# Mutating a nanobody against a Sphingomonas response regulator

The target is a response regulator from Sphingomonas, possibly a single domain of it: MCHALIIEDEPFIALGIQDLLEEQGVDTVDIAATEDEAVHSALSRQPDLITADVTLLDGNGPAAVGKIRDELGEIPVIYITGTPDRIPSLPRSSAILIKPFSAGLFRKTFAEAVEGEASGC

The starting binder is a 123-residue nanobody (VHH): QVQLQESGGGLVQAGGSLRLSCAASGQISNLLAMGWFRQAPGKEREFVALIRRRDGSTYYADSVQGRFTISRDNAETTVYLQMNSLKPEDTAVYYCAALSRGPDSTTSFGPYWGQGTQVTVSS

Predicted starting complex, target first:
Amino acid sequence: MCHALIIEDEPFIALGIQDLLEEQGVDTVDIAATEDEAVHSALSRQPDLITADVTLLDGNGPAAVGKIRDELGEIPVIYITGTPDRIPSLPRSSAILIKPFSAGLFRKTFAEAVEGEASGC
Amino acid sequence: QVQLQESGGGLVQAGGSLRLSCAASGQISNLLAMGWFRQAPGKEREFVALIRRRDGSTYYADSVQGRFTISRDNAETTVYLQMNSLKPEDTAVYYCAALSRGPDSTTSFGPYWGQGTQVTVSS
Repeated sequence: MCHALIIEDEPFIALGIQDLLEEQGVDTVDIAATEDEAVHSALSRQPDLITADVTLLDGNGPAAVGKIRDELGEIPVIYITGTPDRIPSLPRSSAILIKPFSAGLFRKTFAEAVEGEASGC
Repeated sequence: QVQLQESGGGLVQAGGSLRLSCAASGQISNLLAMGWFRQAPGKEREFVALIRRRDGSTYYADSVQGRFTISRDNAETTVYLQMNSLKPEDTAVYYCAALSRGPDSTTSFGPYWGQGTQVTVSS
């Protein structure tokens, strides 16, 4: 079973990411619109992969990911951004997709992200 | 490459109802979701409701939950927004939106937009 967490506060964007993840064989998805929701969701049901928008209305994706990793250890992350210069230094199991991106680039990025040992995908 | 045509806006008294329609045409085989946003004078455009094409699941802004219902026709190319218990603060231009991919695997995530339809709720 592959479970993903989408950290995104724009509903249409979150559903678009969900459709792309489902095409890659992700079995279940949670969507969080804020940093606090993301942390609570991850602690309630640990994700095998996180996709994170860099900027949220209430908080930011990298901060949410940092808190989640502090509690749960390394989880693969794909950052999705229109502003790539705002992403902190990337630990292992992190990737970046710059908007706009193709479904093909998403598929490749997903495949590379989940090749890690920590992934259930 | 997706064209959206809204209809159904108008003037209604508080407590009343309106039904908006939005028909999608063009390259609709790649539609992922359709929905509605609104923009009141002096405010930013805000999300109202959407319906996911794959399974018909729906999502609503907190401000309209329980009062508005999004639905679609059998062909899944027209969506409707049933707006009940309307309040003056629902006054806005309502925009249909469609999330779609491009014709091959080079898709951006941005929605396509309709031209908008005015909804005015008088007290």

The site on the target centers on a helix running from P11 to E23. One end offers the nonpolar P11, F12 and L15, and the other the acidic D19, E22 and E23. Nearby, a loop containing P100, F101 and S102 leads into another helix at A103. At the start, the nanobody surrounds the target's F12 with F37, L50, A97, L99 and P111, while its R52, R54 and R101 form salt bridges with the acidic patch.

All structures and outcomes here are model predictions, and none comes from an experiment. Residues are numbered sequentially along each chain, not by an antibody scheme. Each step mutates the working design, the best one so far, and is compared with it.

## Step 1: L32E and A97V

The nanobody's L32, in CDR1, rests against the target's D19, and A97, in CDR3, touches the target's F12. With both mutated, predicted affinity decreases sharply, and the starting design stays.

The model cannot place this variant reliably. A glutamate beside D19 could be repelled, and a branched valine could crowd F12, but the pair does not separate these explanations.

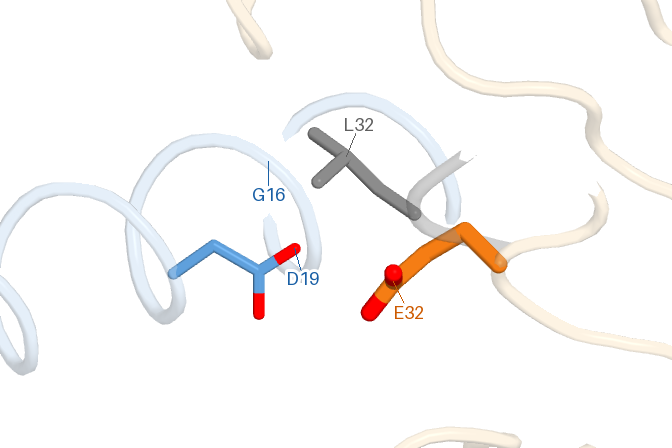
L32E near the target's G16 and D19, with the old side chain gray, the new one orange and target residues blue. The close-ups each come from a single predicted structure, whose polar contacts are dashed; the text goes by what most predictions agree on, which may be fewer bonds.

## Step 2: G35L

G35, in the nanobody's CDR1, only grazes the target's F12. The leucine variant is a poorer predicted binder and is set aside.

Its pose is uncertain. Glycine has no side chain, so it may leave room that the F12 ring needs.

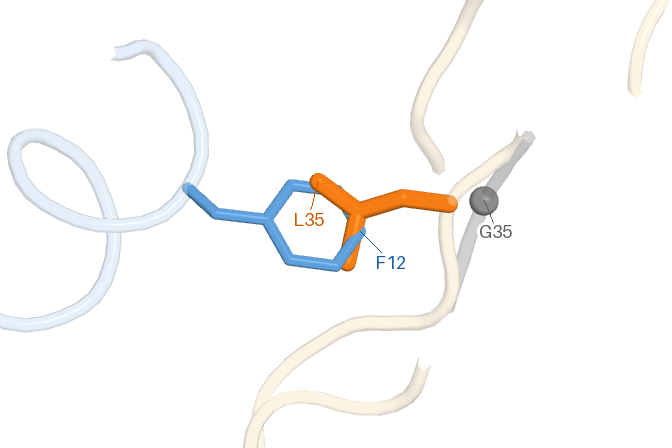
G35L beside the target's F12, with the variant laid onto the earlier design's pose.

## Step 3: G35Y

The same glycine at the edge of the target's F12 now becomes tyrosine. This variant comes out far behind in the prediction and is dropped.

No dependable pose emerges. Aromatic rings can stack favorably, but only where there is space, and this position probably has little.

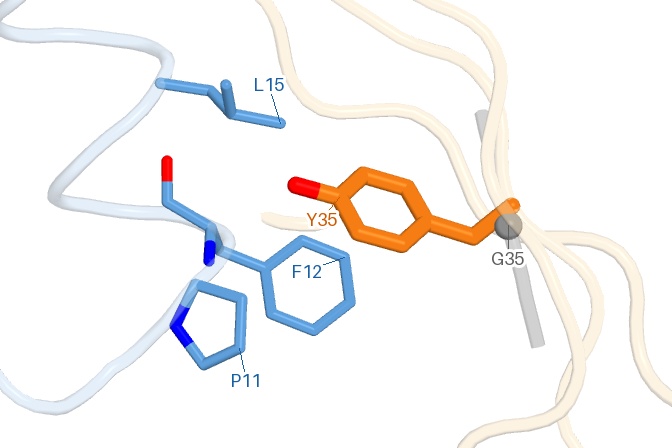
G35Y with the target's P11, F12 and L15.

## Step 4: G35R

Next, arginine replaces G35 and its marginal contact with the target's F12. The result is greatly inferior by the score, so glycine remains.

The placement is again unreliable. Arginine probably adds the cost of burying a charge to the problem of bulk.

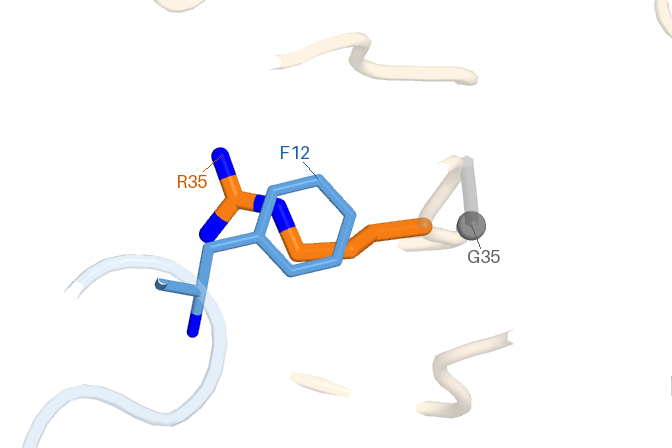
G35R near the target's F12, with the variant overlaid on the earlier design's pose.

## Step 5: A33F and L99F

The nanobody's A33, in CDR1, just brushes the target's F12, while L99, in CDR3, lies against it. The double mutant underperforms badly in silico and is discarded.

The model finds no convincing arrangement. The added rings may overfill the space around F12, though neither can be blamed alone here.

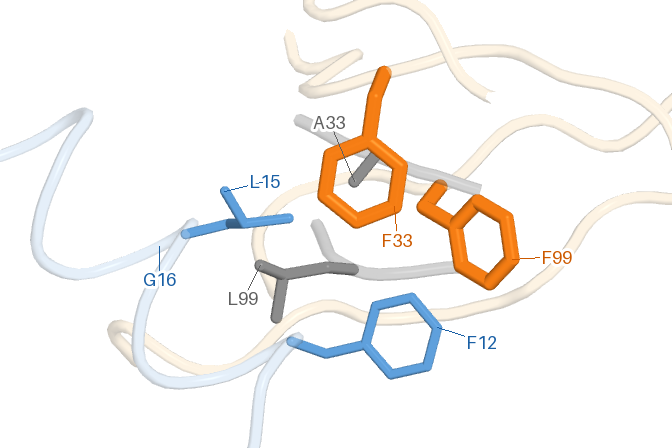
A33F and L99F with the target's F12, L15 and G16.

## Step 6: G35D and R54H

The nanobody's G35 skims the target's F12, and R54, in CDR2, forms a salt bridge with the target's E22. Predicted affinity decreases steeply, and neither mutation is kept.

There is no trustworthy pose to inspect. Histidine is shorter than arginine and mostly neutral, so it would likely weaken the link to E22. Every variant with a side chain at 35 has also fallen behind, whatever its chemistry, which suggests a lack of room.

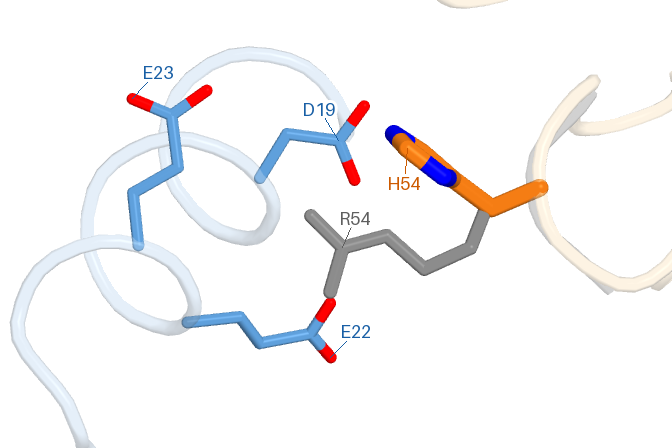
R54H near the target's D19, E22 and E23, with the variant laid onto the earlier design's pose.

## Step 7: S108A

S108, in the nanobody's CDR3, makes only slight contact with the target's P100. The alanine variant comes out far ahead in the prediction and becomes the working design.

A108 nestles against the target's F101, S102 and A103, and its backbone hydrogen-bonds to that of F101. The nanobody's D104 gains backbone-mediated hydrogen bonds with the target's S102 and G104. Removing a hydroxyl that is costly to bury may let CDR3 settle against this loop. The gain comes even though the nanobody's R101 now approaches a like charge, the target's R107.

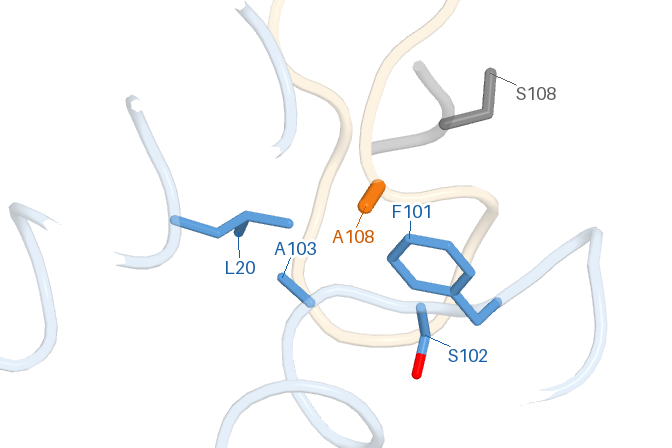
S108A with the target's L20, F101, S102 and A103, with the old binder laid onto the new pose.

## Step 8: L99F

In the working design, the nanobody's L99 contacts the target's F12 and L15. Phenylalanine here gives a much poorer predicted binder, so leucine stays.

F99 touches the target's F12, I13 and G16 but leaves L15. The salt bridge to the target's D19 passes from the nanobody's R101 to R52, and its D104 loses the hydrogen bond to the target's S102. The larger ring plausibly pushes CDR3 out of its best position.

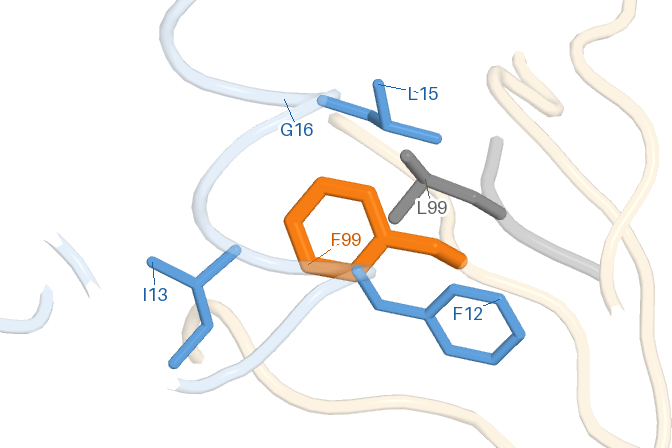
L99F among the target's F12, I13, L15 and G16.

## Step 9: M34R and Y59K

The nanobody's M34, in CDR1, hardly reaches the target's F12, and Y59, in CDR2, leans on the target's L15. Predicted affinity increases, and both mutations join S108A in the working design.

R34 remains peripheral, K59 lies against the target's P11, and the nanobody's A108 picks up the target's L20. Lysine's hydrocarbon stem can cover a proline, and extra positive charge may suit this acidic target, but this step cannot divide the credit.

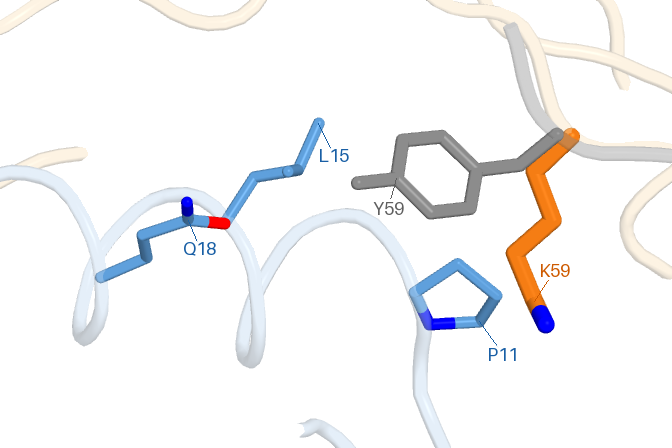
Y59K with the target's P11, L15 and Q18.

## Step 10: L99F with R34 and K59 present

The nanobody's L99, still touching the target's F12 and L15, is mutated to phenylalanine in the updated design. The variant is far inferior by the score and is rejected.

This time even the pose is in doubt. The repeated loss suggests that the ring fits poorly in either background.

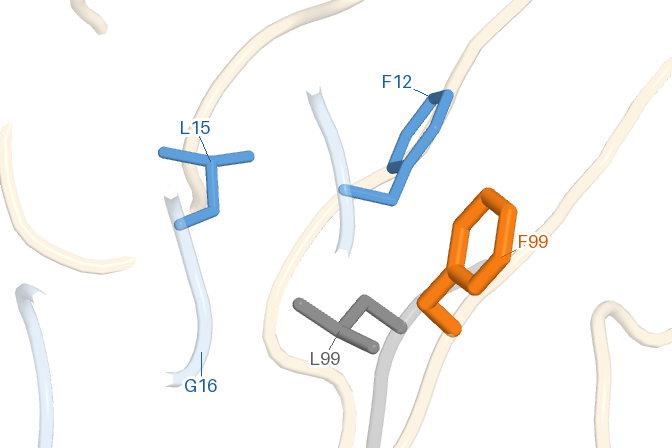
L99F near the target's F12, L15 and G16.

## Step 11: R101W and T107K

The nanobody's R101, in CDR3, bridges to the target's D19 and E23 while sitting near the target's R107. Its T107 lightly brushes the target's P100, F101 and S102. Together the mutations underperform by a wide margin in silico and are not retained.

W101 lies against the target's L20, F101 and S102, while K107 scarcely reaches F101. The nanobody's R52 takes up D19, but its L32 loses D19, K59 loses P11, and D104 loses the backbone bond to the target's G104. Arginine's salt bridges may be worth more than relief from the like charge, although K107 could share the blame.

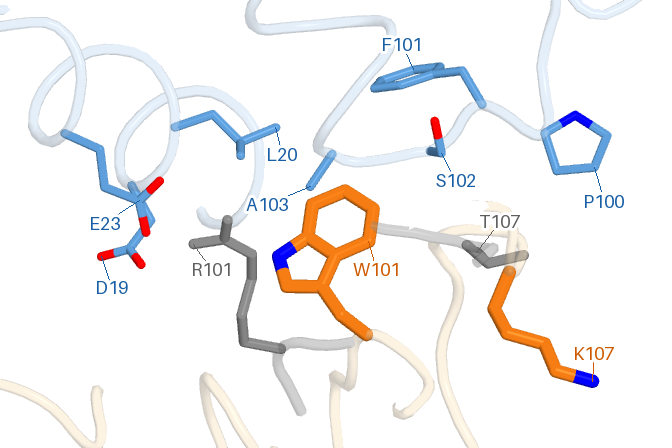
R101W and T107K with the target's D19, L20, E23 and P100 through A103.

## Step 12: L32I and P111Y

The nanobody's L32 rests on the target's D19, and P111, in CDR3, now has little contact with the target's F12. This pair is a better predicted binder, and both mutations are carried forward.

I32 meets the target's L15 and G16, a more natural setting for a nonpolar side chain. Y111 presses against F12, as do the nanobody's A33 and F47, while A97 loses that contact. R52 replaces R101 as the partner of the target's D19, and A108 leaves the target's L20. Better nonpolar packing is a plausible reason, with either mutation or both responsible.

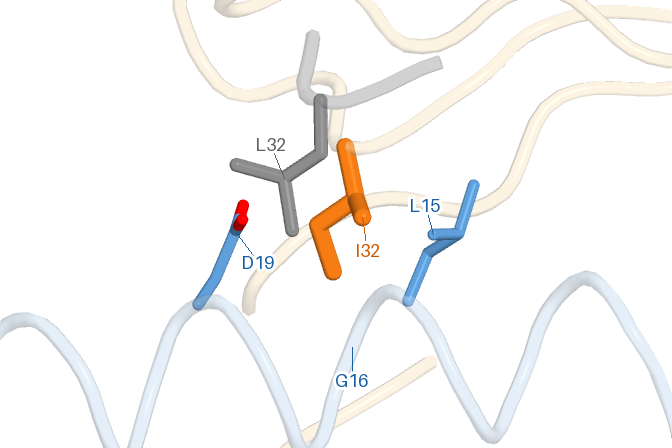
L32I with the target's L15, G16 and D19.

## Step 13: I32V and L99R

The nanobody's I32 covers the target's L15 and G16, and L99 now touches the target's F12 and I13. Predicted affinity decreases greatly, leaving the working design unchanged.

V32 and R99 keep the same neighbors, but the nanobody's D104 loses its hydrogen bonds to the target's S102 and G104. Arginine is an awkward partner for F12 and I13 and, like phenylalanine, may displace CDR3. The smaller valine could also contribute.

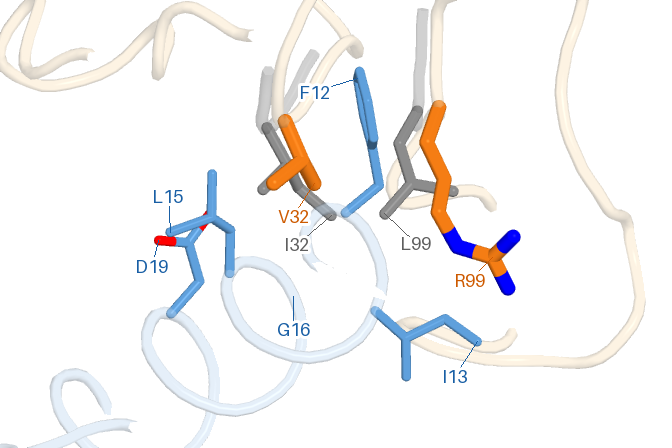
I32V and L99R with the target's F12, I13, L15, G16 and D19.

## Step 14: R34M

The nanobody's R34, at the fringe of the target's F12, reverts to methionine. The two designs are about level by the score, and R34 stays.

M34 is just as peripheral. This suggests that Y59K supplied the gain in step 9, although the background has changed since then.

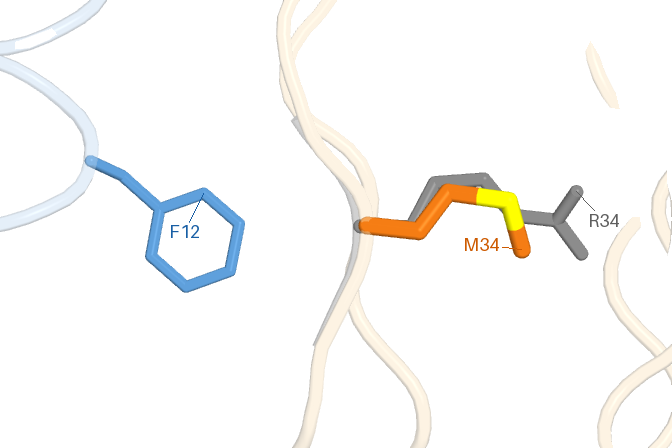
R34M near the target's F12.

## Step 15: F109R

F109, in the nanobody's CDR3, fills a nonpolar patch formed by the target's I13, G16, I17, L20 and F101. The arginine variant comes out far behind in the prediction, so phenylalanine is retained.

R109 forms salt bridges with the target's D19 and E23 but keeps only L20 from that patch. The nanobody's I32 shifts from L15 and G16 to D19, and F47 loses F12. New contacts from A97 to F12 and R101 to D19 do not rescue it. Exposed salt bridges probably cannot repay the loss of a buried ring.

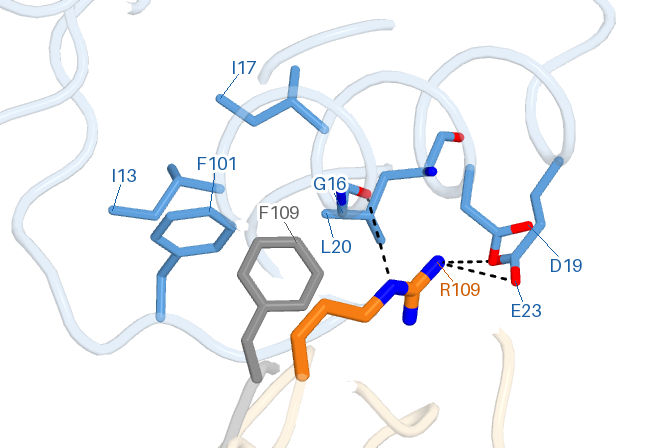
F109R with the target's I13, G16, I17, D19, L20, E23 and F101.

## The resulting design

The best design overall carries L32I, M34R, Y59K, S108A and P111Y. It is a far better predicted binder than the start, and its interface is modelled with confidence.

Its sequence is: QVQLQESGGGLVQAGGSLRLSCAASGQISNLIARGWFRQAPGKEREFVALIRRRDGSTKYADSVQGRFTISRDNAETTVYLQMNSLKPEDTAVYYCAALSRGPDSTTAFGYYWGQGTQVTVSS

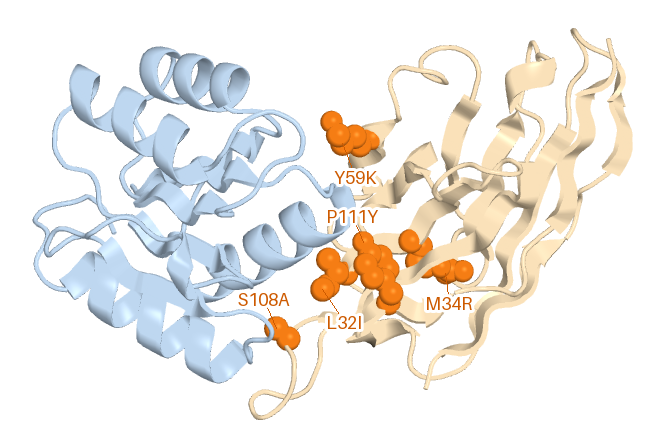
The whole complex, with the target pale blue, the nanobody pale orange and side chains that differ from the start as orange spheres.

## What this target wants from a binder

The predictions favor a close nonpolar fit around the target's F12, supplied by the nanobody's A33, F37, F47, L50, L99 and Y111. They favor glycine at 35 and leucine at 99, with I32 over the target's L15 and G16 and K59 against P11. Position 34 accepts methionine or arginine.

In CDR3, they favor an aromatic ring at 109 between the target's helix and F101. Small, nonpolar A108 appears to allow backbone pairing with the target's loop, supported by the nanobody's D104, which in the final model also bridges to the target's R107.

Positive charge is favored opposite the target's D19, E22 and E23, where the nanobody's R52, R54 and R101 sit. The predictions argue against adding a side chain at 35, enlarging 99, or trading the ring at 109 for more salt bridges.